# Mutating a nanobody against a RelE/ParE family toxin

The target is a type II toxin-antitoxin system RelE/ParE family toxin from Methanomicrobia.

Target sequence: MNSFTIKIREPAEKRLRKFDKNIQKRFAIKIRKLKENPDIHGKPLRGSLHGYWELYFENKIRIMYSIDHNEKVVVIEAIRHKNEF

Starting nanobody, numbered sequentially rather than by an antibody scheme: QVQLVESGGGSVQAGGSLRLSCAASGKTFSIKNYGWFRQAPGKEREGVAALVIEDDIEYYADSVKGRFTVSLDNAKNTVYLQMNSLKPEDTALYYCAADTEESYVLLRSESYSYWGQGTQVTVSA

Modelled complex:
Amino acid sequence: MNSFTIKIREPAEKRLRKFDKNIQKRFAIKIRKLKENPDIHGKPLRGSLHGYWELYFENKIRIMYSIDHNEKVVVIEAIRHKNEF
Amino acid sequence: QVQLVESGGGSVQAGGSLRLSCAASGKTFSIKNYGWFRQAPGKEREGVAALVIEDDIEYYADSVKGRFTVSLDNAKNTVYLQMNSLKPEDTALYYCAADTEESYVLLRSESYSYWGQGTQVTVSA
Repeated sequence: MNSFTIKIREPAEKRLRKFDKNIQKRFAIKIRKLKENPDIHGKPLRGSLHGYWELYFENKIRIMYSIDHNEKVVVIEAIRHKNEF
Repeated sequence: QVQLVESGGGSVQAGGSLRLSCAASGKTFSIKNYGWFRQAPGKEREGVAALVIEDDIEYYADSVKGRFTVSLDNAKNTVYLQMNSLKPEDTALYYCAADTEESYVLLRSESYSYWGQGTQVTVSA
């Protein structure tokens, strides 16, 4: 299978708990896109965050992730609101 | 109606590996999520790893990331927790949990209706 396995880190899961169930469902739908071609759907980050990627979600929410092409794994590292940058 | 039975616990030295198994029976076709939890003496039970079956999405506590892997054998209705690079801090009673309703917050015990009785893992220094 060519698709990526998505792994969600605990800090991202704890952030997700703060959203209502409808937003949580839309989050799941959004990150499923990363199972295929995760380097097309988001944008790479620069500077101290080099090697990480960002996917835009809902009103000013950012999903930070990393890609391991060798292991075919996408790690959801954090979920951040715009006001937290 | 789902029953869960854990196995594979035991004693190992630090740095060792164990594989836990959780055999599910009953209405297993309705299971949507599995979780692994652990409780050490004097501590609260904590989520360790979880799996969303339909999407093959895995969740991990930071304390076990990179060392533990959750997986599912659908043919056997058995979920596994492969535990590598074990540390004394991993010593705990490990529980398998399952739920039949869709959820996206899976490291919380409140997300699961069905629980096994636990299997002990002891890691000596």

Every structure and binding outcome here is computed, and none has been measured.

Trial 1. With D56H/R108D, predicted affinity decreases sharply from the starting design. Binder D56, in CDR2, only grazes the target, while R108, in CDR3, rests against target R17 despite their shared charge. The variant cannot be placed reliably, and neither mutation can be singled out. The starting design remains the incumbent, the best so far.

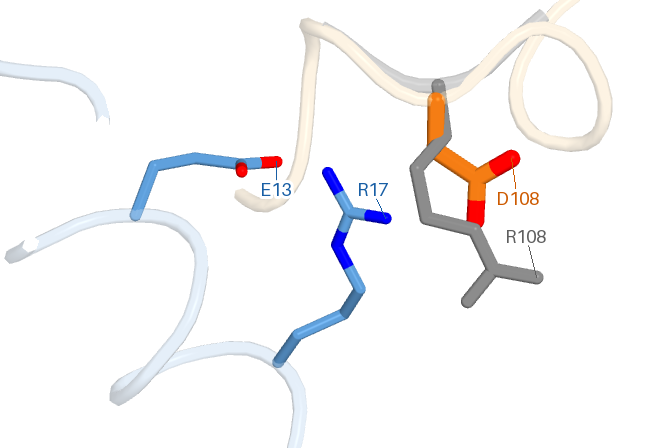
R108D beside target E13 and R17, with the old side chain gray, the new one orange and target residues blue. Each close-up shows one of several predicted models, with close polar atoms joined by dashes; the text counts only contacts that most of the models share.

Trial 2. V52N is expected to enhance affinity and joins the incumbent. This CDR2 position has no lasting contact with the target as either valine or asparagine, so the contacts do not explain the gain.

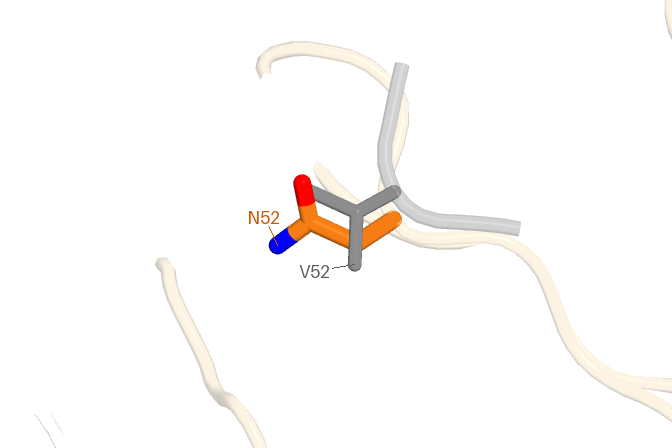
V52N, with no target residue near enough to draw.

Trial 3. I31V/R108D is expected to be a much weaker binder. Binder I31 lies in CDR1 and makes no consistent target contact, whereas R108 leans on target R17. Again no dependable complex emerges. Suspicion falls on R108D, shared with trial 1, though it has not been isolated.

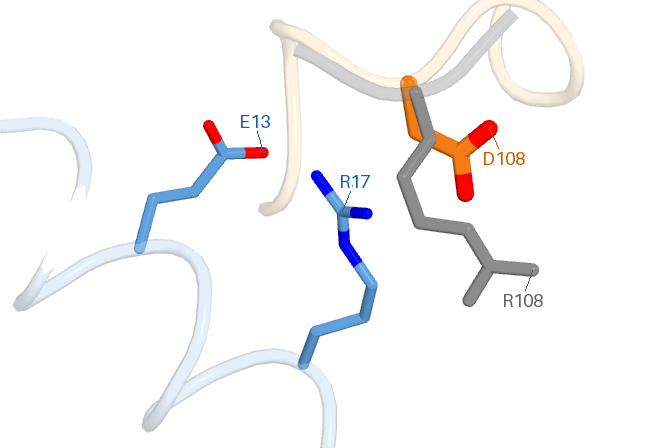
R108D near target E13 and R17.

Trial 4. Computed binding goes down steeply with D55E/Y104H. In CDR2, E55 keeps the salt bridge to target R32 and reaches A28, but loses a backbone hydrogen bond to K35. In CDR3, H104 meets target Q24, K25 and A28, as the tyrosine does. Binder V105 leaves target L16, while binder D56 and I57 gain contacts. These mixed changes offer no clear cause.

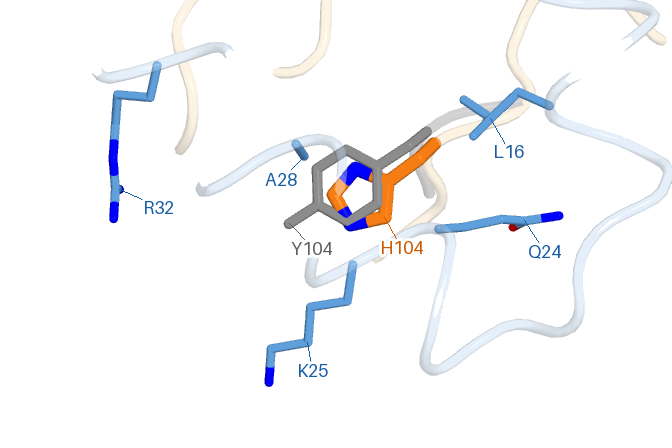
Y104H among target L16, Q24, K25, A28 and R32.

Trial 5. Predicted affinity increases with D55H/L106I, and both mutations are carried forward. H55 gives up the salt bridge to target R32 and the hydrogen bond to K35, settling against A28. In CDR3, I106 preserves the backbone hydrogen bond to target E13. Binder D56 now pairs with target K35, and binder I57 trades target I6 for A28 and I31, while binder D62 and L107 each lose a contact. The CDR2 rearrangement may help, but its new D56 and I57 contacts also appear in trial 4, so they cannot be the whole explanation.

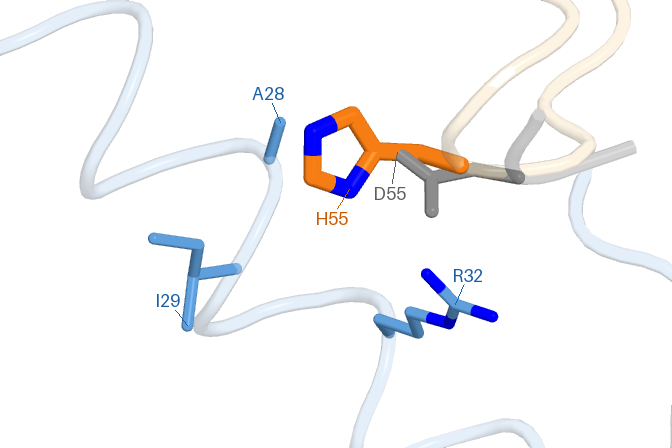
D55H beside target A28, I29 and R32.

Trial 6. V105Q/L107R/R108Q is expected to reduce affinity greatly. In the incumbent, these CDR3 residues cover a target helix: V105 touches E13, L16 and R17, L107 touches E10 and E13, and R108 touches R17. The variant has no trustworthy binding mode. Replacing two hydrophobic residues with long polar ones plausibly spoils the fit, though the three effects cannot be separated.

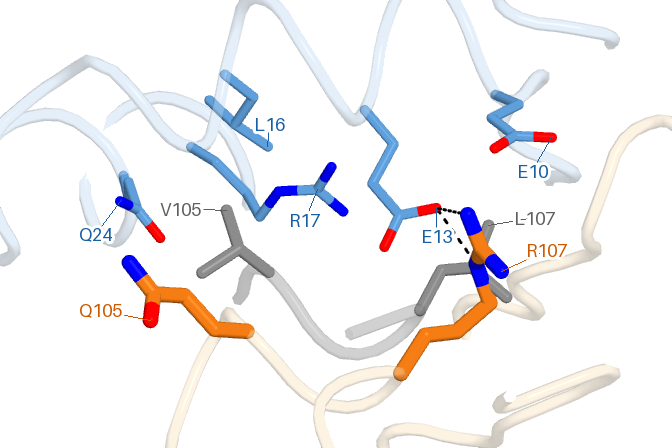
L107R and V105Q with target E10, E13, L16, R17 and Q24.

Trial 7. With R108D alone, computed binding goes far down. Aspartate might seem the natural partner for target R17, yet it only brushes R17 and E13. Arginine's long side chain probably provides packing that outweighs the repulsion, and an acid may sit poorly near target E13. This mutation could by itself account for trials 1 and 3.

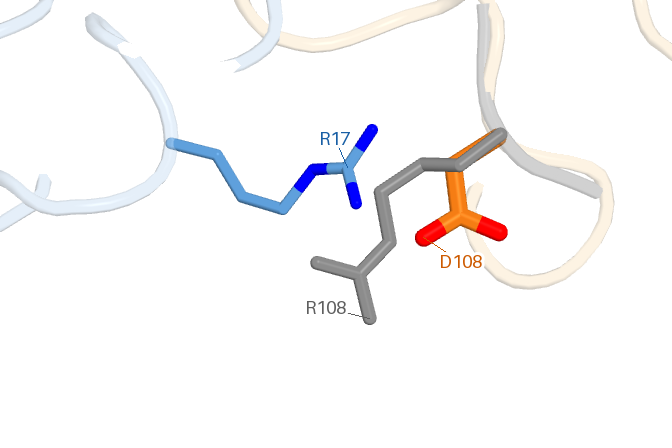
R108D next to target R17.

Trial 8. D56G/Y104W is far inferior by the score. Glycine removes the salt bridge from binder position 56 to target K35. W104 retains target Q24, K25 and A28 but loses K21, and binder H55 moves from target A28 to R32. The lost charge pair is a plausible cause, although the larger ring may contribute.

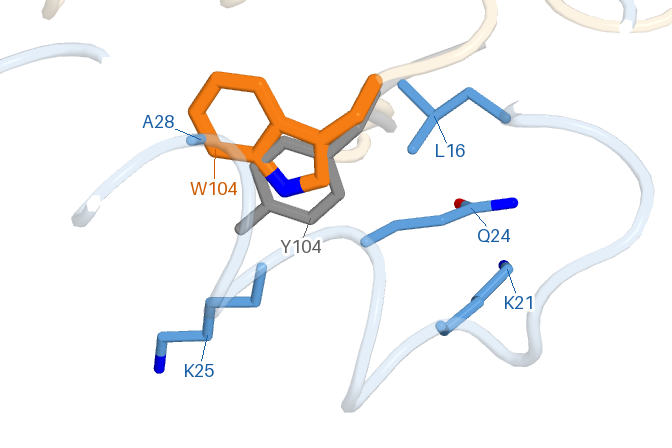
Y104W amid target L16, K21, Q24, K25 and A28.

Trial 9. F29S/I57L/V105T is expected to be a stronger binder and becomes the incumbent. Binder position 29, in CDR1, stays clear of the target. L57 keeps target I8, A28 and I31 and adds I6, so leucine, branching farther from the backbone, may fill this hydrophobic patch better. T105, about the size of valine, holds target L16 and R17 but lets go of E13. The gain belongs to the three mutations together.

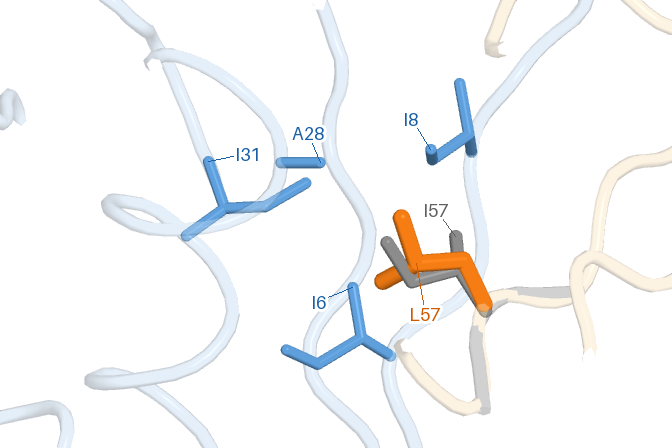
I57L against target I6, I8, A28 and I31.

Trial 10. Predicted affinity decreases drastically with L57V/Y104T/L107S, and the complex becomes uncertain. The mutations shrink three binder side chains that cover separate sites: the hydrophobic patch around target I8, the helix face at Q24, K25 and A28, and the E10 and E13 pair. Too much packing is probably lost at once.

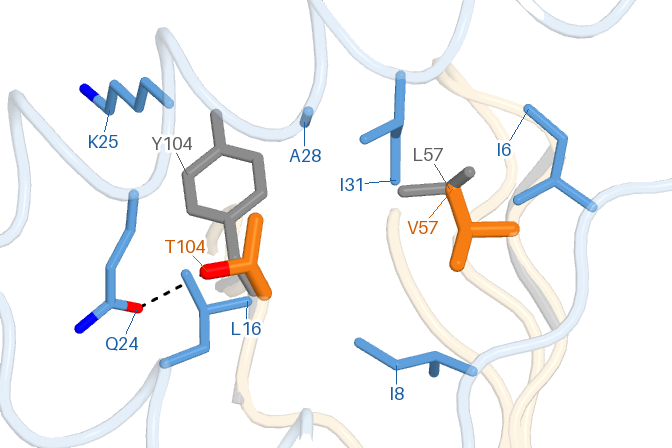
Y104T and L57V with target I6, I8, L16, Q24, K25, A28 and I31.

Trial 11. Y104L leaves predicted affinity about unchanged, so the incumbent keeps its tyrosine. Leucine still touches target Q24 and A28, though not K25, and binder L57 loses target A28. A sizeable nonpolar side chain apparently suffices at 104, without a ring or hydroxyl.

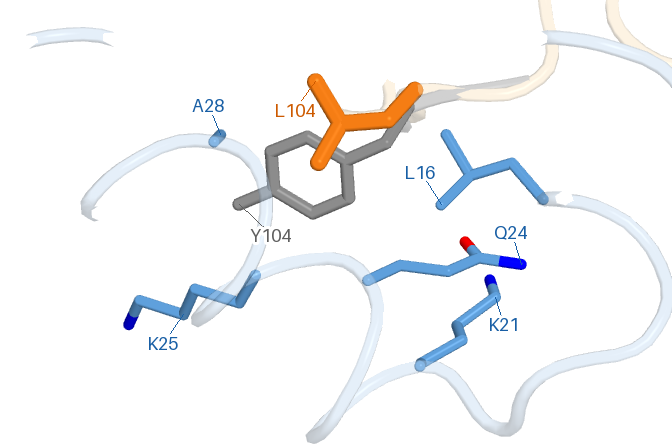
Y104L among target L16, K21, Q24, K25 and A28.

Trial 12. Y59F/I106W is expected to reduce affinity substantially. In CDR2, F59 lacks the hydroxyl but still lies against target I8 and E13. W106 keeps the backbone hydrogen bond to target E13 and reaches L16, while binder T105 loses L16 and Y104 loses target A28. The bulky tryptophan may displace its CDR3 neighbors, but the missing hydroxyl could also matter.

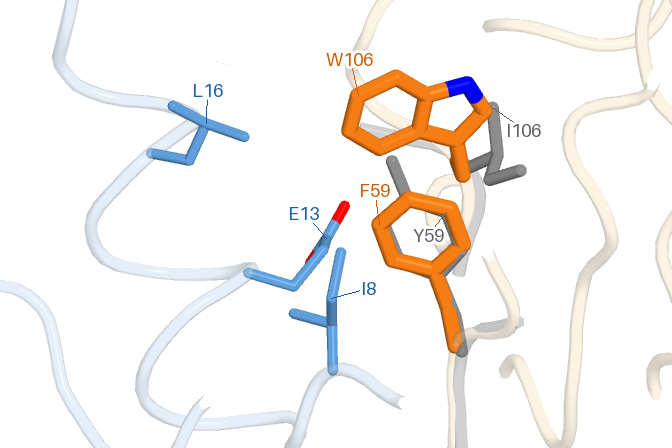
Y59F and I106W near target I8, E13 and L16.

Trial 13. Computed binding goes down heavily with L57I/L107V. Returning to isoleucine at 57 forfeits target I6. V107 still touches target E13 but loses E10 and the backbone hydrogen bond to E13. Binder framework residue Y60 also loses its backbone pairing with target E10. The shorter side chain at 107 may loosen this region, although both mutations remove contacts.

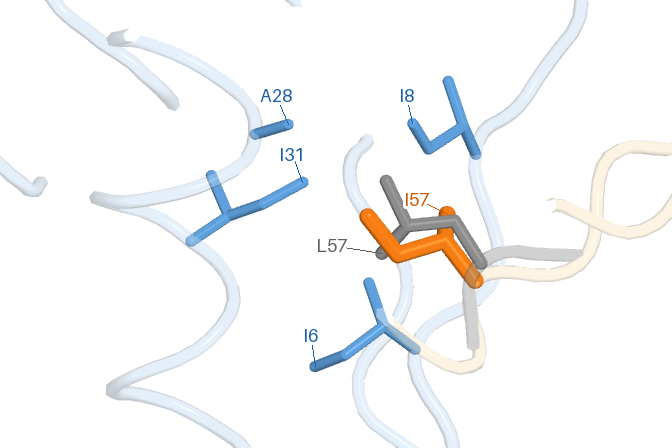
L57I beside target I6, I8, A28 and I31.

Trial 14. T105L/L107F is expected to be a far weaker binder, with no convincing placement on the target. Both mutations add bulk where CDR3 already lies against the helix, with 105 on target L16 and R17 and 107 on E10 and E13. Crowding at either position is a reasonable inference.

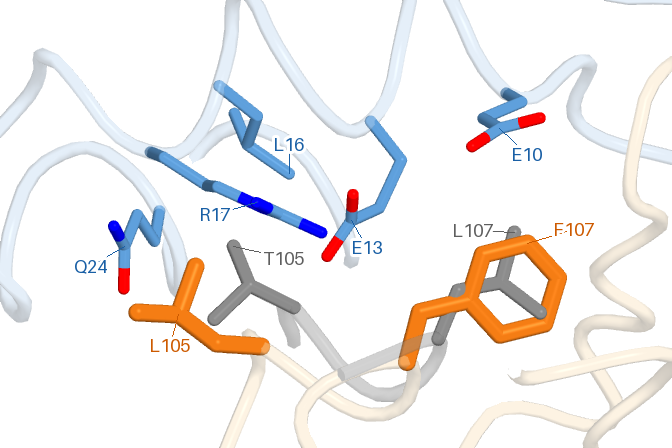
T105L and L107F with target E10, E13, L16, R17 and Q24.

Trial 15. With E54D/Y104F/R108E, predicted affinity decreases. Binder position 54, in CDR2, only skims target R32 before and after, and F104 keeps the tyrosine's three partners. E108 lies against target R17 and forms a salt bridge with it, but also approaches the like charge of E13. That repulsion may offset the new pair. Glutamate's greater reach could explain why the loss is milder than with aspartate, though the other mutations blur the comparison.

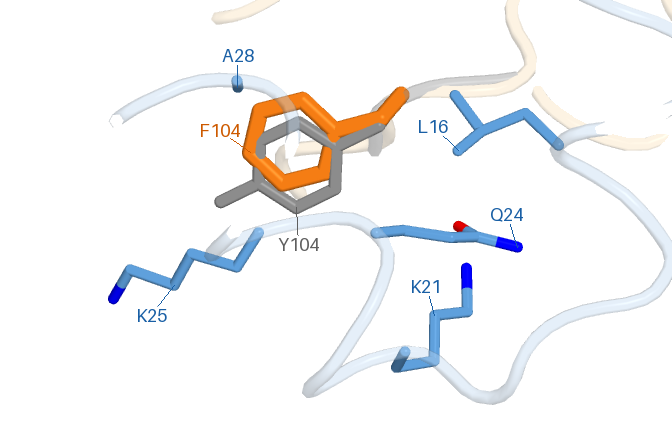
Y104F amid target L16, K21, Q24, K25 and A28.

Trial 16. Y104E is expected to reduce affinity severely, and no reliable complex is found. Although target K25 offers a positive charge, the tyrosine's role here is to cover Q24, K25 and A28. Since leucine is tolerated, the site probably needs nonpolar surface and disfavors a carboxylate shielded from water.

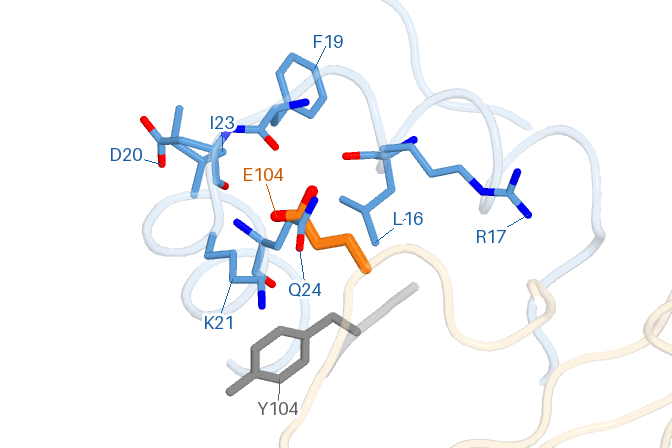
Y104E laid onto the incumbent's pose, near target L16, R17, F19, D20, K21, I23 and Q24.

Trial 17. Computed binding goes down sharply with T105R, which also leaves the binding mode unresolved. Threonine fits against target L16 and R17. Arginine is probably too long for that space and brings a positive charge beside R17. Size would also fit the losses in the variants carrying glutamine or leucine here.

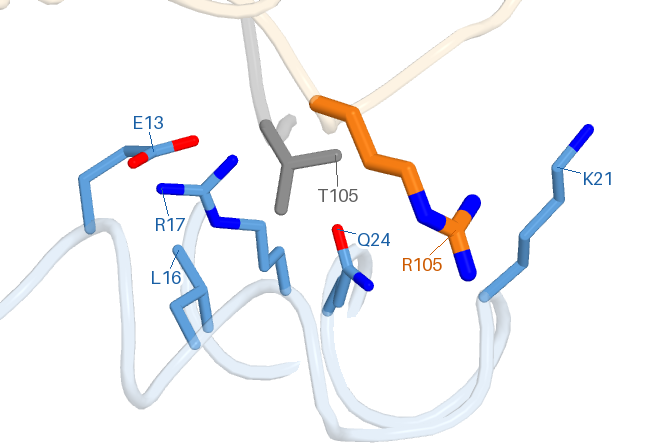
T105R among target E13, L16, R17, K21 and Q24.

The best design overall is the incumbent from trial 9, carrying F29S/V52N/D55H/I57L/V105T/L106I. Its interface is confidently modelled, and its predicted affinity is far above that of the start.

Final sequence: QVQLVESGGGSVQAGGSLRLSCAASGKTSSIKNYGWFRQAPGKEREGVAALNIEHDLEYYADSVKGRFTVSLDNAKNTVYLQMNSLKPEDTALYYCAADTEESYTILRSESYSYWGQGTQVTVSA

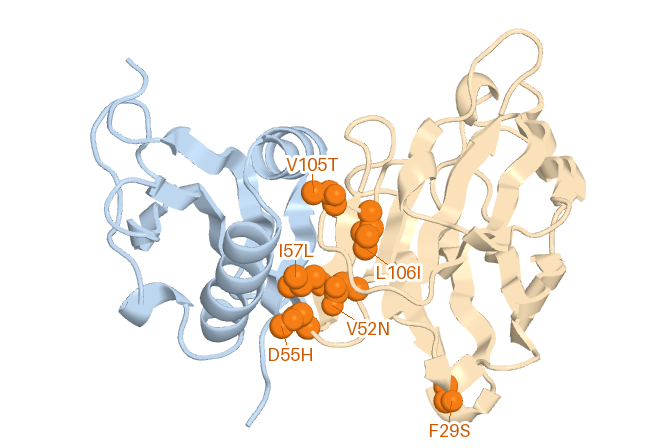
The final complex, with the target pale blue, the binder pale orange and side chains that differ from the start as orange spheres.

The predictions favor a binder that pairs with the target's strand and packs against its helices. Binder E58 and Y60 make backbone hydrogen bonds with target I6, I8 and E10, Y59 lies on target I8 and E13, and framework D62 forms a salt bridge with target R9. Of these, only Y59 is mutated, and never alone. The favored design puts leucine at 57, on target I6, I8, A28 and I31, and aspartate at 56, opposite target K35. It does without a salt bridge from position 55 to target R32.

In CDR3, the predictions favor a sizeable, largely nonpolar residue at 104, either tyrosine or leucine, and a compact threonine or valine at 105. They favor keeping isoleucine or leucine at 106 and leucine at 107, whose backbones bond to target E13, and the long arginine at 108. The clearest things to avoid are glutamate at 104, arginine at 105 and aspartate at 108, each very costly alone in the models. Added bulk at 105 to 107 and smaller residues at 107 also look unfavorable, though that evidence comes mostly from combined mutations.